# Reviewing a minibinder for an alder phosphotransfer protein

The site poses a problem of mixed chemistry: a long, largely helical surface on which hydrophobic side chains lie among glutamates and a few basic residues. A binder has to cover the nonpolar patches while accommodating the charges beside them. The target is histidine-containing phosphotransfer protein 4-like from Alnus glutinosa.

Target sequence: MASKSLEQQIATIRQSLFTEELILDEQFAKLEELEGEDDPNFAENFANIYLSESTKYIDTIEQTFEAIALDVAKLDECLDSFQRDSACLGANKVIIEITKMLHCCRRGDMEG

The starting design is a 64-residue minibinder whose first helix lies along the site, with a little additional contact from its second helix.

Starting sequence: MFKKLKKSFLFIKIILVKLQLYFQVKKIVKNNDDDDVEEKVEKLIKKYDKEYKKLLKKAKKLEN

All structures here are predicted, and every binding outcome is computed from them rather than measured. Each variant is made from the running best and compared with it. Substitutions always refer to the binder.

## Q20->R/E38->L

Q20->R/E38->L leaves predicted affinity about as it is. In the first helix, arginine keeps the glutamine's packing against target L51 and adds hydrogen bonds to target S54 and T55. In the second, leucine only grazes target L6, which the glutamate lay against. The effects may offset each other or both be small. The starting design remains the running best.

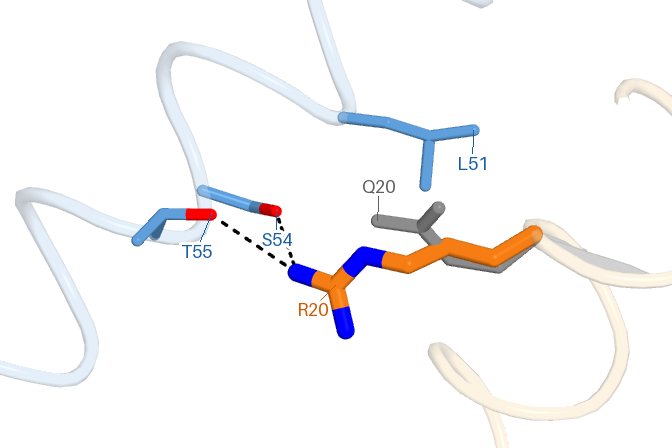
Q20->R near target L51, S54 and T55, with the old side chain gray, the new one orange and target residues blue. Only one of the repeated predictions is pictured each time, with dashes for its possible hydrogen bonds; the text counts only contacts that most of the models share.

## L19->M/K58->M

For the L19->M/K58->M variant, predicted affinity stays level. Methionine at 19, midway along the interface, keeps target I23 and L51 and trades target L17 and L24 for Y50 and A91, apparently an even exchange of hydrophobic packing. Binder position 58 makes no lasting contact either way. Neither substitution is kept.

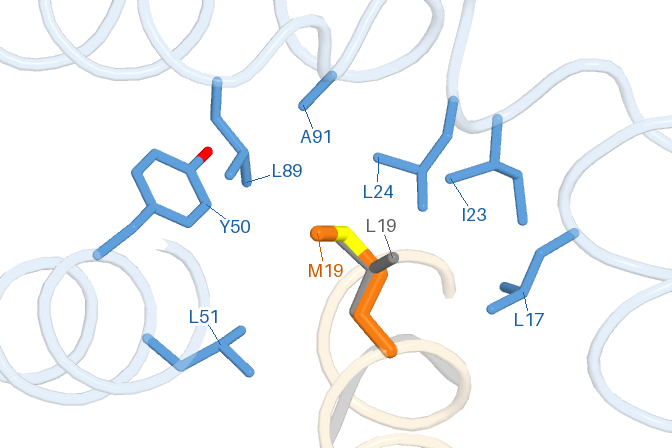
L19->M among target L17, I23, L24, Y50, L51 and A91.

## K18->R/K30->R

K18->R/K30->R amounts to a predicted improvement. Binder R18 retains the lysine's salt bridge to target E21 and its packing against target I23. Binder R30 retains the bridge to target E44 and also reaches target N41. Arginine's longer reach and broad, charged guanidinium group may suit these carboxylates better, though neither substitution can be credited alone. Both enter the running best.

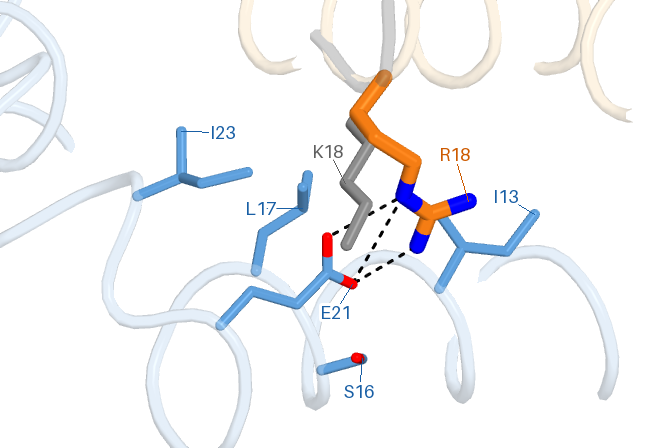
K18->R beside target L17, E21 and I23.

## K3->Q/R18->M

The K3->Q/R18->M variant probably binds worse, according to the prediction. Binder position 3 has no stable contact before or after. Methionine at 18 still rests against target I23 but cannot form a salt bridge with target E21, the likeliest source of the loss. The variant is dropped.

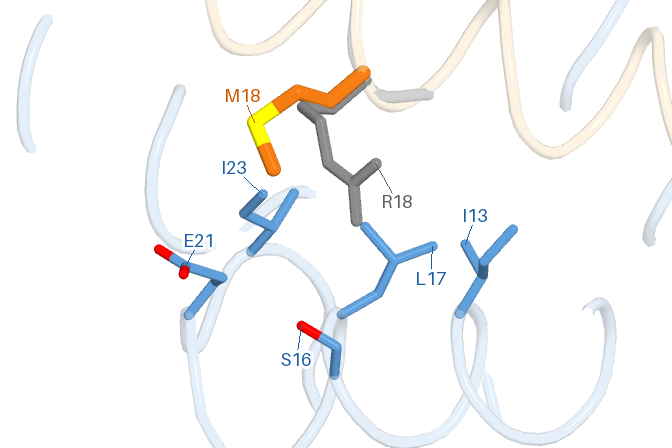
R18->M beside target L17, E21 and I23.

## I15->T/R18->M

For I15->T/R18->M, the computed result is a loss of binding relative to the running best. Threonine at 15 preserves the isoleucine's contacts with target I23, K93 and V94, while methionine again forfeits the bridge to target E21. The repeated loss with R18->M suggests that the charge matters, and binder R18 stays.

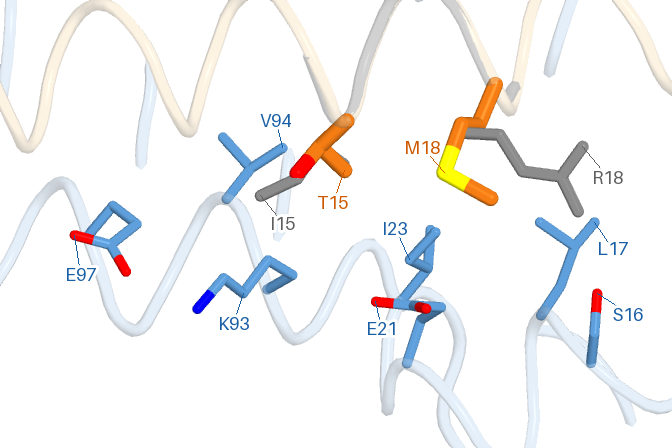
I15->T and R18->M with target E21, I23, K93 and V94.

## L19->M/E38->D

In the L19->M/E38->D variant, the binder's modelled hold is weaker. Methionine shifts toward target Y50 and A91 as before. The shorter aspartate at 38 keeps a hydrogen bond to target S3 but loses packing against target L6. Since L19->M was tolerated earlier, suspicion falls on the aspartate or the combination, but the background has changed too and the cause is unsettled. Neither is kept.

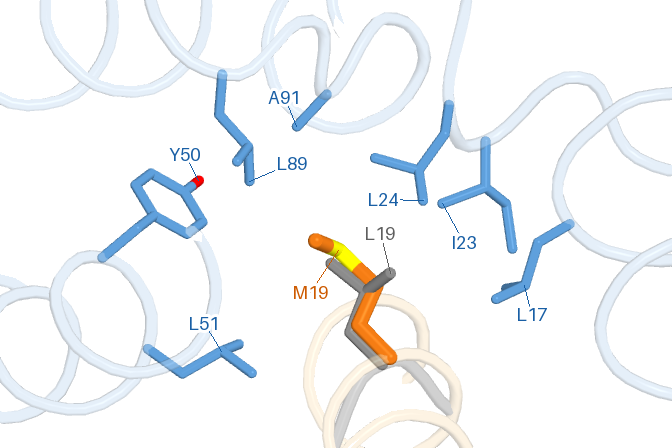
L19->M surrounded by target L17, I23, L24, Y50, L51 and A91.

## Y22->I/V29->E

Y22->I/V29->E weakens predicted affinity and is set aside. Binder Y22 spreads across target I10, I13, R14 and L17, of which isoleucine reaches only I13 and L17. Glutamate at 29 keeps target I10 but gives up target A2 and L6. Both substitutions thin the coverage of the target's first helix, which plausibly explains the result.

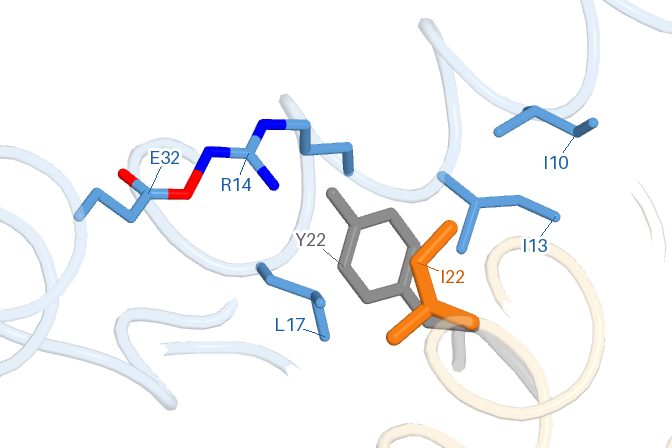
Y22->I facing target I10, I13, R14 and L17.

## F2->H/V29->D

For F2->H/V29->D, computed affinity stays level, and the running best stands. Histidine at 2 loses most of the phenylalanine's contact with target L70 and M110. Aspartate at 29 lies against target L6 and I10, close to the like charge of target E7. Tolerance of an acid here suggests that the preceding loss owed more to removing binder Y22.

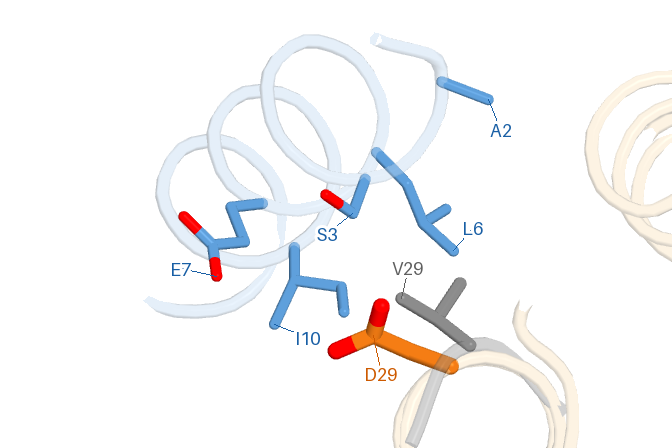
V29->D near target L6, E7 and I10.

## I15->T/V29->A

I15->T/V29->A comes out as a neutral change in predicted binding and is not adopted. Threonine again keeps the isoleucine's neighbours, while the small alanine reaches only target L6. Binder R18 moves its salt bridge from target E21 to E20, so a neighbouring acid may serve as its partner.

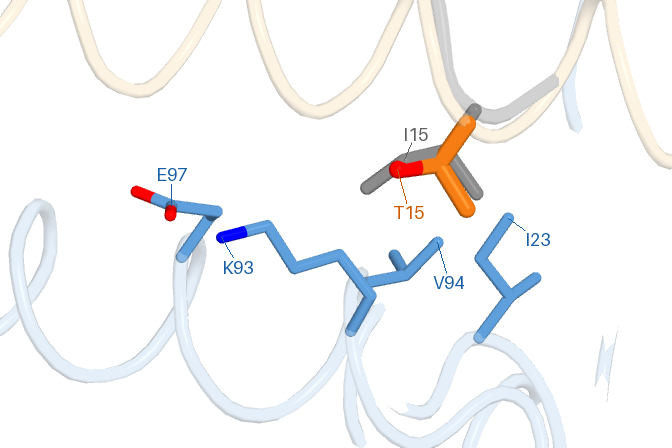
I15->T beside target I23, K93, V94 and E97.

## F9->R/Y22->D

The F9->R/Y22->D variant is expected to bind worse. Binder F9 sits in a largely hydrophobic patch of target I58, I61, E62, F65 and M101. Arginine gains a salt bridge to target E62 but abandons target I58, I61 and M101. Aspartate at 22 retains only target L17. The new ion pair apparently cannot repay the packing lost with both rings, so the aromatics stay.

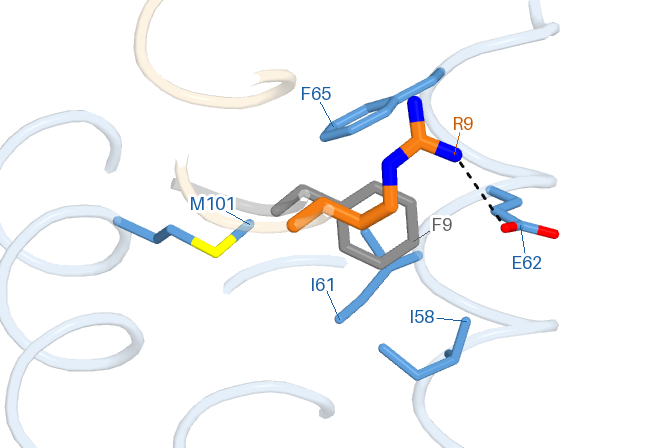
F9->R against target I58, I61, E62, F65 and M101.

## F2->N/V29->I

For F2->N/V29->I, modelled binding is at parity with the running best, which stands. Asparagine at 2 merely brushes target D109, M110 and E111, and isoleucine at 29 meets only target I10. Both positions again shed contacts at no evident cost, suggesting that they are peripheral.

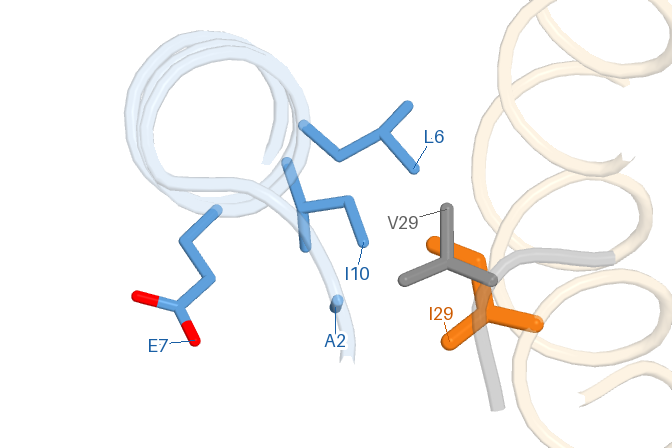
V29->I near target A2, L6, E7 and I10.

## L19->I/V25->D

With L19->I/V25->D, the predicted hold on the target is weaker. Isoleucine branches closer to the backbone than leucine, and it keeps target I23 and L51 but loses target L17 and L24. Aspartate at 25 scarcely reaches target I10, where valine packed. Either the altered shape or a charge facing nonpolar surface could be responsible. Neither is carried forward.

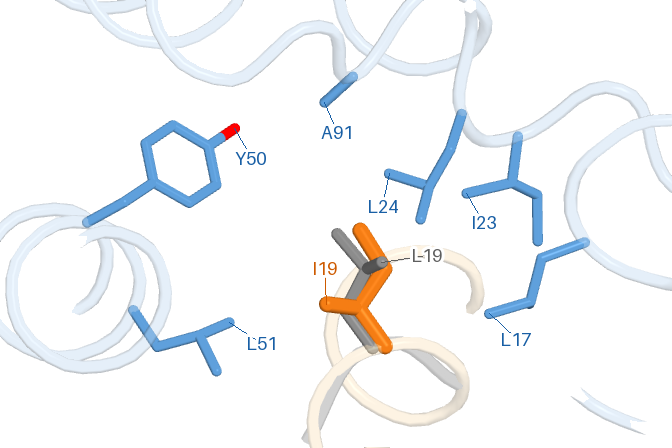
L19->I among target L17, I23, L24 and L51.

## M1->Y/F9->I

M1->Y/F9->I lowers computed affinity and is discarded. The binder's first residue goes from a faint contact to nothing lasting. Isoleucine at 9 keeps target I58 and I61 but loses target E62, F65 and M101. Hydrophobicity alone seems insufficient here, as the patch probably needs the breadth of a ring.

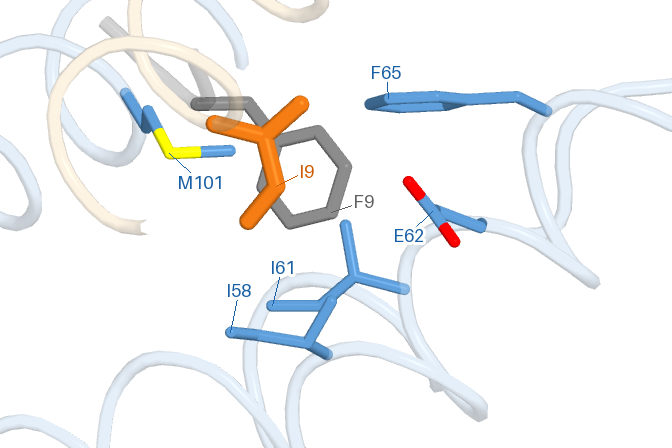
F9->I against target I58, I61, E62, F65 and M101.

## I15->T/N32->F

For the I15->T/N32->F variant, predicted affinity holds level, and neither substitution is kept. Threonine once more meets target I23, K93 and V94. In the binder's loop, N32 only skims target M1 and A2, and phenylalanine finds no stable partner, so its added hydrophobic surface appears to go unused.

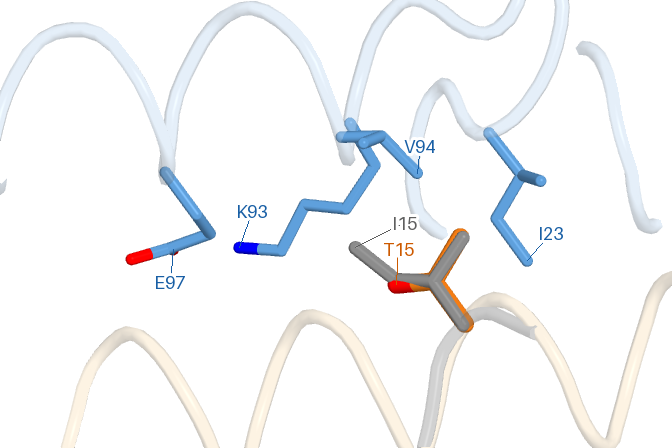
I15->T with target I23, K93, V94 and E97.

## K13->W/R18->I

K13->W/R18->I is a predicted setback. Tryptophan at 13 lies against target I58 and E62 but lacks the lysine's salt bridge to the latter. Isoleucine at 18 loses the bridge to target E21 and hardly reaches target L17 and I23. This fits a preference for positive charge, although the cost at 13 cannot be separated from that at 18. Both basic residues stay.

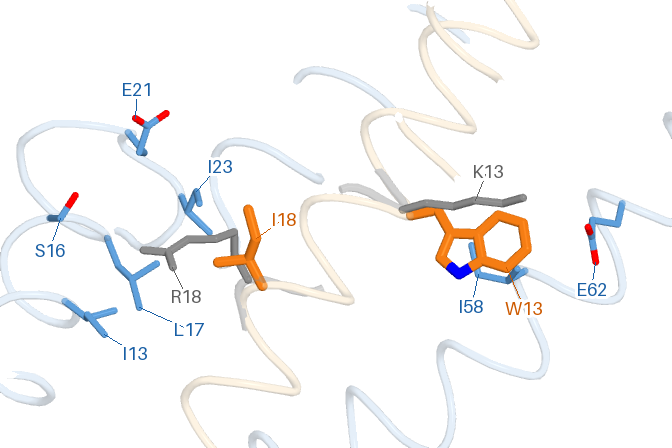
K13->W and R18->I with target L17, E21, I23, I58 and E62.

## F11->E/I15->S

The F11->E/I15->S variant probably binds better, as modelled. Binder F11 met only target E97, whereas glutamate also lies against target K93, whose positive charge may favor it, although no salt bridge appears. Serine at 15 keeps target I23 and K93 and releases target V94, which binder I12 picks up. Polar side chains may suit this charged edge, but their separate contributions are unknown. Both join the running best.

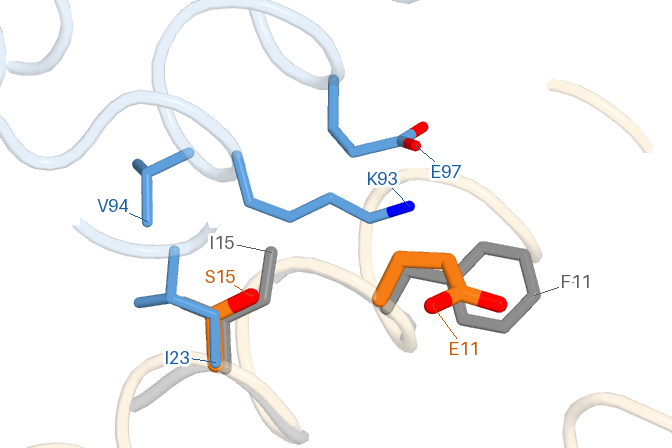
F11->E and I15->S beside target I23, K93, V94 and E97.

## Y22->K/F23->L

For Y22->K/F23->L, the result is a large loss of predicted binding. Lysine at 22 gives up the tyrosine's broad packing for glancing contacts with target L17, E21 and D25. Leucine at 23 keeps target E44 and A47 but loses target F28. Binder R18 also loses its bridge to target E21, so removing the adjacent rings may unsettle the middle of the interface. The variant is dropped.

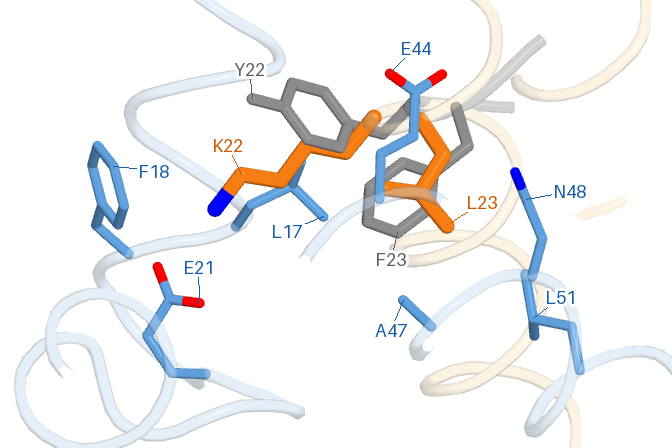
Y22->K and F23->L with target L17, E21, E44 and A47.

## K4->E/Q24->H

In the K4->E/Q24->H variant, the computed hold is essentially unchanged. Glutamate at 4 forms a salt bridge with target R107 where lysine had no partner, and binder position 24 remains without steady contact. An ion pair at the rim may gain little over contact with water. The running best stands.

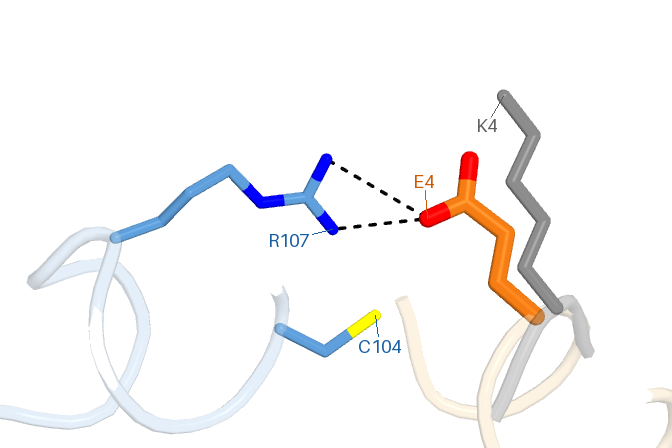
K4->E near target C104 and R107.

## K4->E/K27->T

K4->E/K27->T leaves expected affinity about where it is. This time glutamate at 4 has no lasting contact, which suggests that its bridge to target R107 is unreliable. Threonine at 27 makes a hydrogen bond to target E44, which lysine only grazed, without evident benefit. Neither is kept.

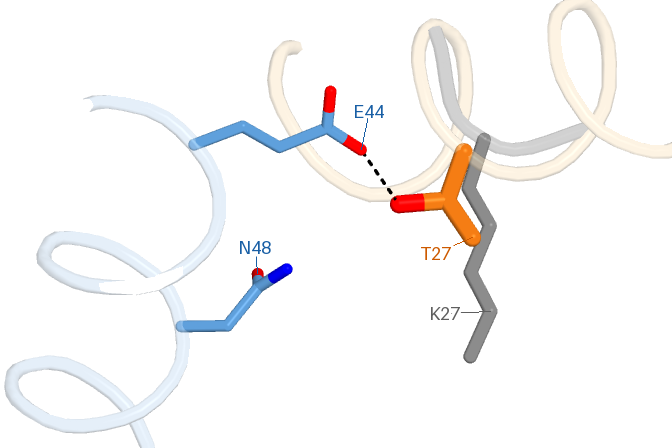
K27->T near target E44 and N48.

## The resulting design and what the target wants

The overall best carries F11->E/I15->S/K18->R/K30->R. It is predicted to bind far better than the starting design, and its interface is modelled with confidence.

Final sequence: MFKKLKKSFLEIKISLVRLQLYFQVKKIVRNNDDDDVEEKVEKLIKKYDKEYKKLLKKAKKLEN

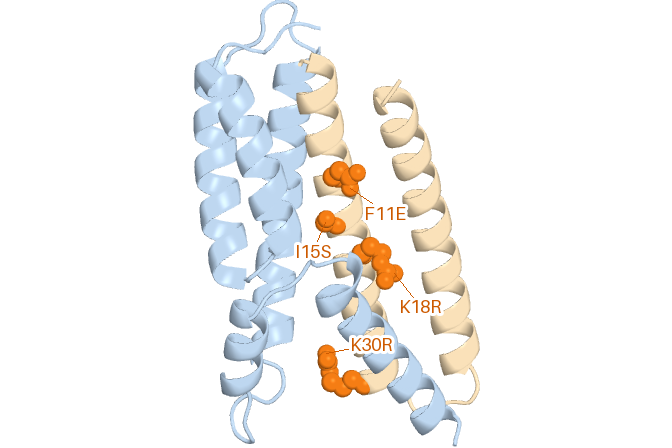
The final complex, with the target pale blue, the binder pale orange and side chains that differ from the start shown as orange spheres.

The predictions favor a long helix with a hydrophobic face anchored by aromatic rings. Binder F9 covers the patch around target I58, F65 and M101, binder Y22 spans target I10, I13, R14 and L17, and binder F23 meets target F28. Every variant that replaces any of these fares worse, though F23 is only changed together with Y22. Binder position 19 is best left as leucine, since methionine gives mixed results, and a nonpolar residue looks safer at 25. Binder L5, I12 and L16 also pack into the interface but are untested.

Along the flanks, the predictions favor positive charge opposite the target's glutamates: arginine at binder 18 and 30 for target E21 and E44, and lysine retained at binder 13 for target E62. Near target K93 they favor glutamate at binder 11 together with serine at 15. Binder positions 2, 4 and 29 tolerate change, and extra polar contacts from 4, 20 and 27 bring no evident gain.

The changes to avoid, on these predictions, are replacing the anchoring rings with aliphatic or charged side chains and removing the positive charge at binder 18. Because substitutions always come in pairs, each assignment to a single position remains an inference.